Minibinder design against a Nitrobacteraceae DUF1902 domain-containing protein

Target sequence: MSPLVIRVDYDEEAGVWVAQSDQIPLVTEADTFEILYRKMPDLIQDVLADNGDPRAGADVPFELITQSNAKPRFRVA

Starting binder: SREEERERIAREIKEHLDLLAERIKDEKISLERIVATIYRIIILLGESPDQYEQYKKLKSLSPEERKKELERIYKELEKKGEEFARQ

Predicted structure:
Amino acid sequence: MSPLVIRVDYDEEAGVWVAQSDQIPLVTEADTFEILYRKMPDLIQDVLADNGDPRAGADVPFELITQSNAKPRFRVA
Amino acid sequence: SREEERERIAREIKEHLDLLAERIKDEKISLERIVATIYRIIILLGESPDQYEQYKKLKSLSPEERKKELERIYKELEKKGEEFARQ
């Protein structure tokens, strides 16, 4: 079975990591990626249960996917 | 049938509205679960929510302001749910 995809982005203005899913109505934030990762199992189960999703209570594989850019350190244009 | 599908969706909207009303009063429920309930209702209505902007706005409010905003959202969604059920 395909894992749930949780997209993770860093909100520079707010200074937090943001997790969202297009597959289930999940959104949260955390100060570090580690805290965000540890929040996922319970939050996923809670959201699935709230929506009557039959996956609630079973093992639900998920993956966190993030992207960023390797920006140059500094340059004058 | 289309009518049966619409009635099924209307019932699910009502169920989630009832859950939202309970959660607005629950001082221990996480904001994440409240926003998830709101987002589900909006999707069932056929709309496209900006989930993170909603979450961020609510998180920035004081507890009293957040409760008032959640009650406003509930009333708006309740009205839309009633309109959906009539069509």

None of these binders has been made or assayed, so all structures and effects on binding are predictions.

In round 1, A36Y/Q51I is predicted to diminish binding sharply against the starting design. Binder A36, on helix 2, lies against target P25 and V47, whereas tyrosine leaves V47 and reaches D50 and N51. On helix 3, isoleucine keeps Q51's contacts with target P25 and V27 but cannot make its hydrogen bond to the L26 backbone. Crowding and the lost bond may both contribute.

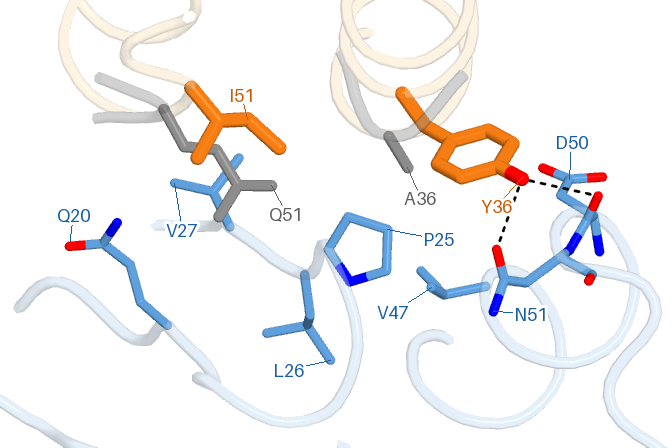
A36Y/Q51I near target P25, L26, V47 and N51, with old side chains gray, new ones orange and target residues blue. In every panel, a dashed line is a polar contact in that particular model; a bond that most other predictions lack is treated as absent in the text.

Round 2, R33I/A36V/R40V on helix 2, is strongly disfavored by the calculation. Isoleucine touches target D46 and V47 but gives up R33's salt bridges to D46 and D50, probably a poor trade beside two acids. V36 keeps alanine's partners, while the short V40 loses target N51. The starting design stays.

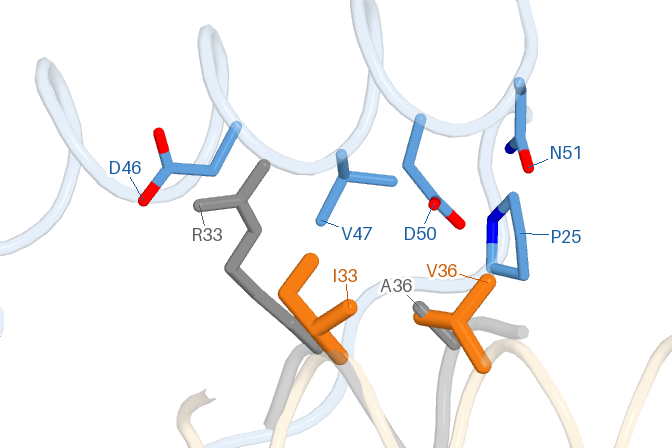
A36V and R33I with target P25, D46, V47 and D50.

Round 3, R23F/T37K/Q54L, is predicted to boost binding. On helix 1, F23 rests against target D50 in place of a salt bridge. Where T37 had no steady contact, the longer lysine hydrogen bonds to target N51 and the D50 backbone, a plausible source of the gain. Binder position 54 makes no lasting contact before or after. All three substitutions carry forward as the best design so far.

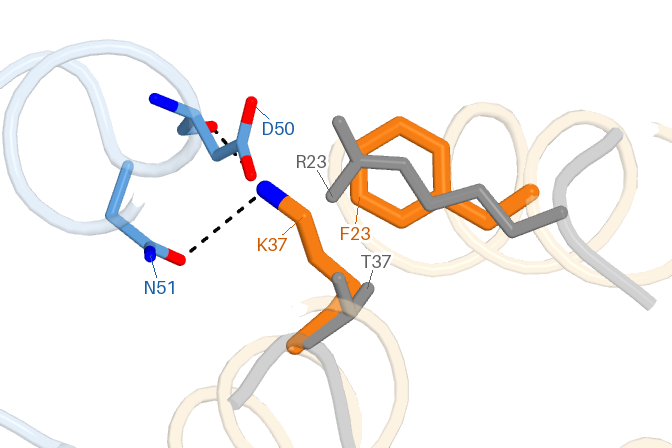
R23F/T37K beside target D50 and N51.

In round 4, the calculation heavily disfavors E32A/R33K, and the complex cannot be modelled with confidence. Binder E32, on helix 2, had a salt bridge to target K39, a hydrogen bond to T28 and contact with L43, and alanine can make neither polar link. Lysine keeps R33's charge but may replace it poorly at target D46 and D50. The round 3 design stays.

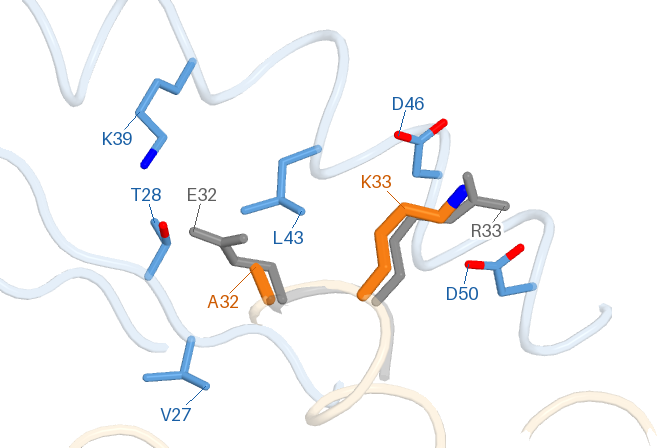
E32A/R33K with target T28, K39, L43, D46 and D50.

Round 5, A36V/R40Q, is predicted to diminish binding and is dropped. V36 adds contact with target L26, and Q40 touches P25 as well as N51. Elsewhere, binder E32 loses target L43 and binder Q51 loses P25 but bonds to the L26 backbone. These mixed changes do not clearly explain the result.

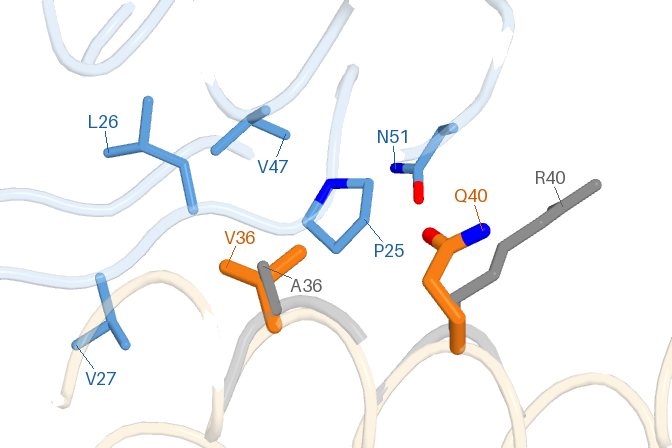
A36V/R40Q with target P25, L26, V47 and N51.

The calculation disfavors round 6, E32D/K37L/Y55F, which is also dropped. D32 keeps glutamate's partners, and F55 on helix 3 covers target V27, T28 and E29 as tyrosine did. L37 cannot make lysine's hydrogen bonds and only grazes target D50 and N51. Binder A36, Y39 and Q51 all lose target P25, suggesting that the fit has shifted.

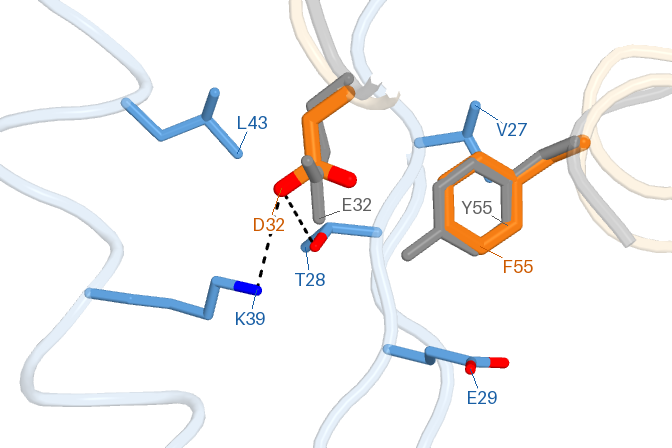
E32D and Y55F with target V27, T28, E29, K39 and L43.

Round 7, R33K/A36I/Q51I, brings a large predicted drop in binding. K33 holds neither target D46 nor D50, so positive charge alone seems insufficient here. I36 merely brushes the target around P25 and V47, and I51 lacks glutamine's hydrogen bond to the P25 backbone. Binder F23 and K37 also lose contacts with target D50. The round 3 design stays.

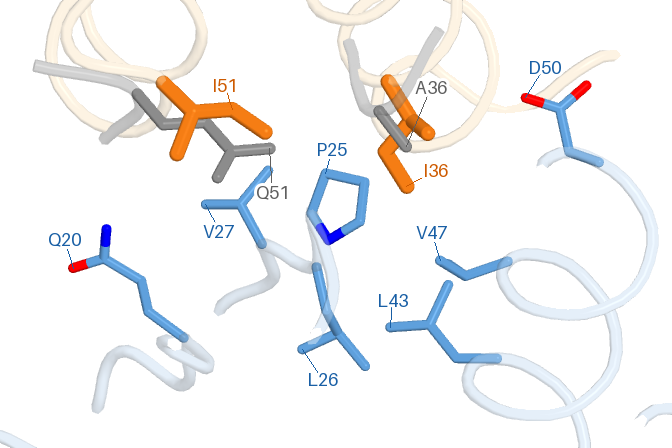
Q51I and A36I with target P25, L26, V27 and V47.

Round 8, K37L/R40Y, is predicted to leave binding about unchanged and is not kept. Leucine again forfeits the hydrogen bonds to target D50 and N51, while Y40 adds P25 to arginine's contact with N51. Aromatic rings often sit well against proline, so a gain may offset a loss. Alternatively, K37's bonds may matter less than they appear to.

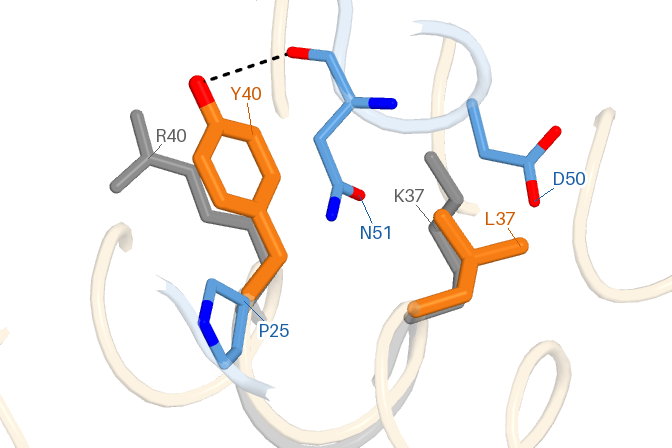
K37L/R40Y with target P25, D50 and N51.

In round 9, H16Q/E32N/Y55K is predicted to diminish binding greatly, and no reliable bound structure emerges. Binder H16, on helix 1, only skimmed target D50 and N51. The likelier causes are N32, which lacks the charge to pair with target K39, and K55, which removes the ring covering V27, T28 and E29. The round 3 design stays.

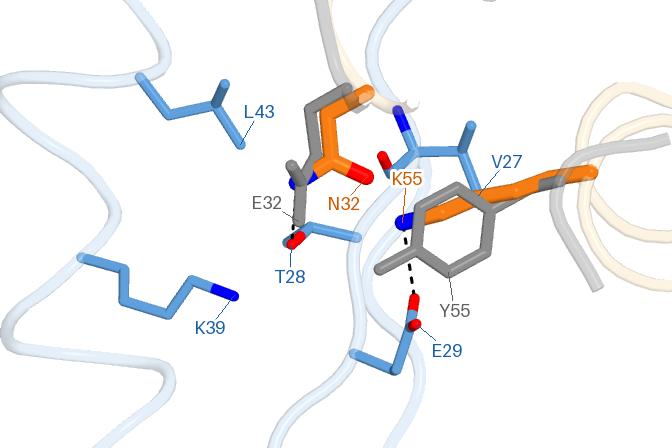
E32N and Y55K with target V27, T28, E29, K39 and L43.

Round 10, Y39M/R40F on helix 2, is favored by the calculation. M39 has little of tyrosine's contact with target P25, but F40 now lies against that proline while keeping N51, echoing round 8. Binder K37 gains contact with target D50, and binder Q51 hydrogen bonds to the S21 and L26 backbones, although it and A36 lose P25. The ring may drive the gain, but neither substitution is tried alone. Both carry forward into the new best design so far.

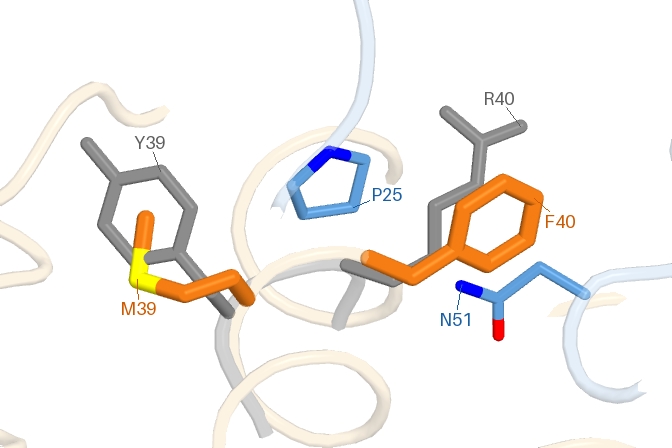
Y39M/R40F beside target P25 and N51.

Round 11, A36K/K37L/K59M, is strongly disfavored, with too uncertain a model to read new contacts. K36 puts a long, charged side chain where alanine met the nonpolar target V47. L37 cannot hydrogen bond to target D50 and N51, and M59 on helix 3 cannot keep lysine's salt bridge to E29. The round 10 design stays.

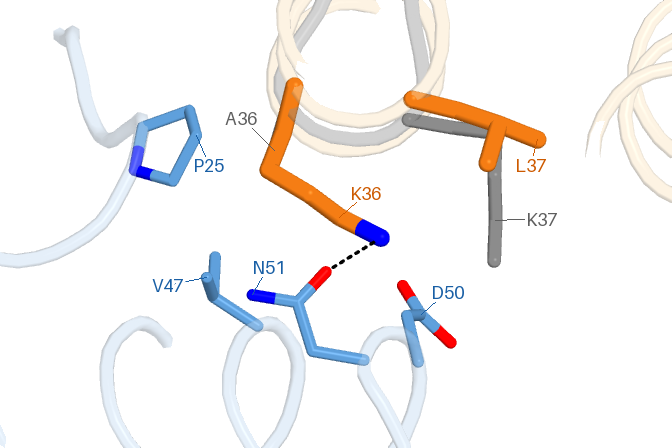
A36K and K37L with target P25, V47, D50 and N51.

In round 12, predicted binding falls steeply with L19H/A36Y/K59Y, and the set is dropped. On helix 1, H19 is as marginal to target D50 as leucine was. Y59 trades the salt bridge to target E29 for a hydrogen bond. Y36 spreads from target V47 onto I24, P25, L26 and N51, but binder F40 loses P25, suggesting that the tyrosine displaces its neighbor.

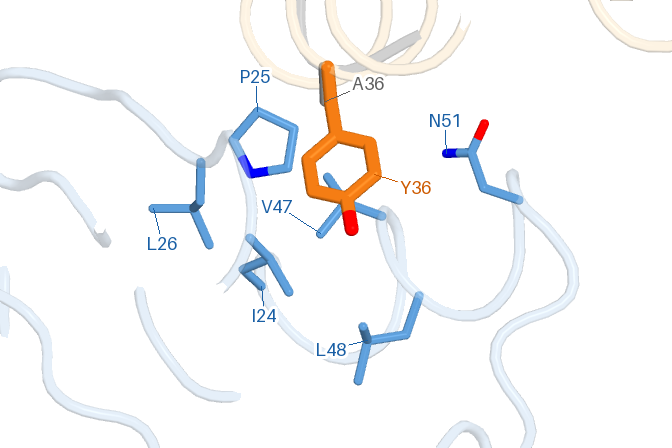
A36Y with target I24, P25, L26, V47 and N51.

Round 13, A36M/Y52F/K56R, is heavily disfavored by the calculation and is not kept. M36 extends to target P25, L26 and L43. On helix 3, F52 lacks the hydroxyl that bonded to target D11 and shifts toward A19, Q20 and T28, while R56 keeps the D11 salt bridge and adds one to E29. Binder E32 loses target L43 and Y55 loses T28, so the new contacts may come at the expense of the original fit.

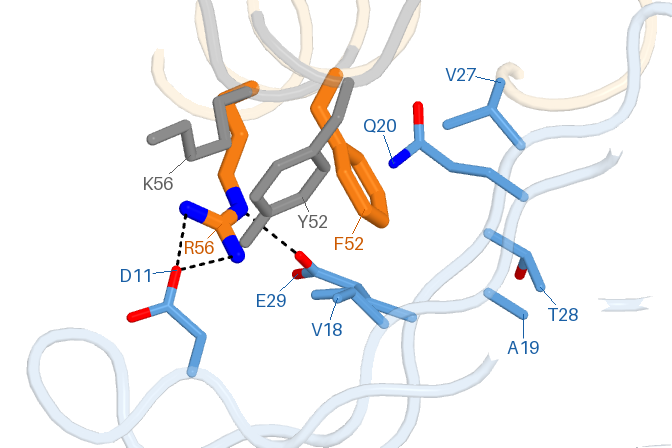
Y52F and K56R with target D11, V18, Q20, V27 and E29.

Round 14, L19I/A36E, is predicted to diminish binding. Binder position 19 remains barely in reach of target D50. E36 keeps V47, touches P25 and hydrogen bonds to target N51, but brings its negative charge close to D50. Repulsion may add to the cost of a larger side chain. The round 10 design stays.

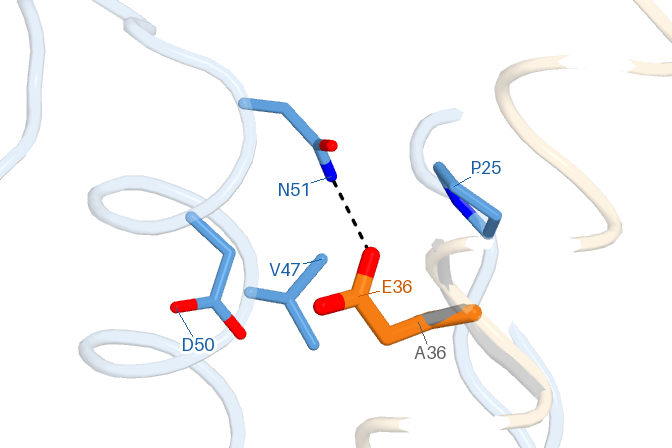
A36E with target P25, V47, D50 and N51.

The calculation disfavors round 15, F40S/Q51L/Y52N, and it is set aside. S40 hydrogen bonds to target N51 but leaves P25. L51 touches target P25, L26 and V27 without glutamine's backbone bonds, and N52 keeps V27 and gains Q20 but loses D11 and V18. Removing two rings and those bonds probably outweighs the additions.

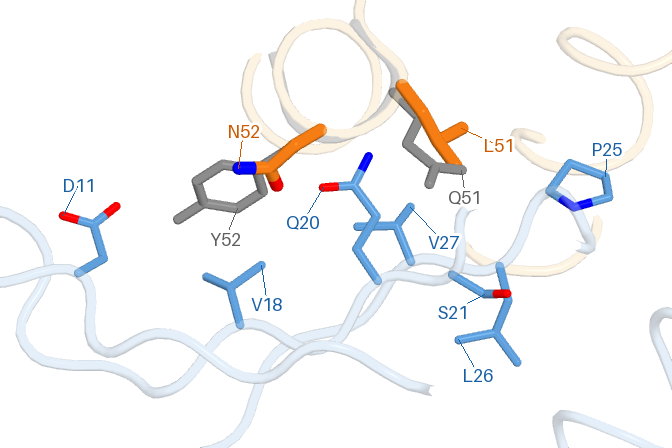
Q51L and Y52N with target D11, V18, S21, L26 and V27.

Round 16, A36Y/Q51W, is predicted to diminish binding markedly and is dropped. Both rings touch target P25, with Y36 also on L26 and V47 and W51 on I24 and V27. Glutamine's backbone hydrogen bonds disappear, binder F40 loses P25 and K37 loses some contact with target D50. As in round 12, bulk seems to disturb the neighbors.

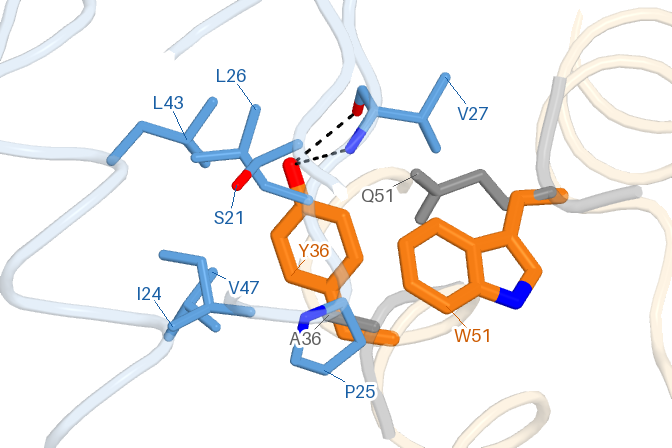
A36Y/Q51W with target I24, P25, L26, V27 and V47.

Round 17, F23Q/Q51E, is disfavored by the calculation. Q23 hydrogen bonds to target D50 where the ring had rested. E51 keeps target V27 but loses the bonds to the S21 and L26 backbones, plausibly because glutamate, though shaped like glutamine, cannot donate hydrogen bonds to backbone carbonyls.

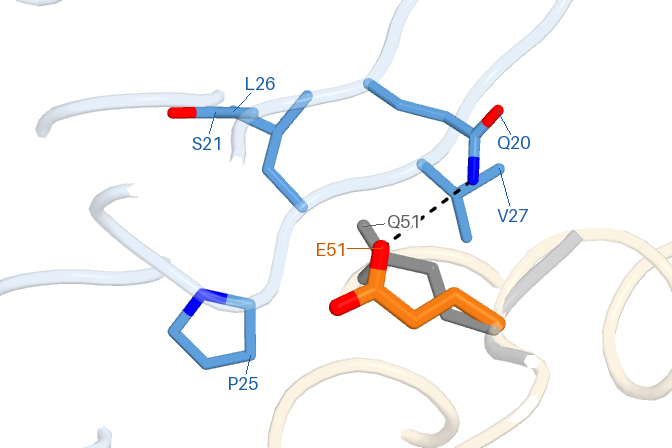
Q51E with target S21, P25, L26 and V27.

The best design overall comes from round 10 and carries R23F/T37K/Y39M/R40F/Q54L. It has a confidently modelled interface and is predicted to bind far better than the starting design.

Final binder: SREEERERIAREIKEHLDLLAEFIKDEKISLERIVAKIMFIIILLGESPDQYELYKKLKSLSPEERKKELERIYKELEKKGEEFARQ

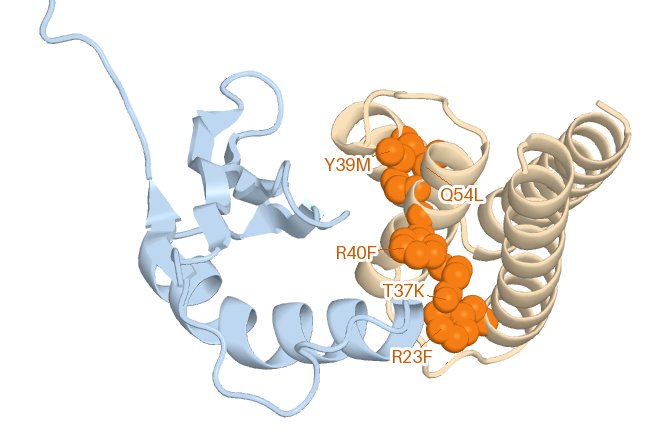
The final complex, with the target pale blue, the binder pale orange and side chains that differ from the start as orange spheres.

Since substitutions always come in groups, preferences at single positions are inferences. On binder helix 2, the predictions favor an acid at 32 for target K39 and T28, arginine at 33 for D46 and D50, a small alanine at 36 against V47, and an aromatic ring at 40 over P25 and N51. Lysine at 37 and phenylalanine at 23 on helix 1 accompany a predicted gain beside target D50, though the need for lysine is less certain.

On helix 3, the predictions favor glutamine at 51 to bond with the target backbone, tyrosine at 52 for D11, V18 and V27, tyrosine at 55 over V27 to E29, and positive charges at 56 and 59 for D11 and E29. They argue against enlarging binder position 36, placing an acid near target D50, neutralizing E32, and trading the polar links of R33 or Q51 for nonpolar contact.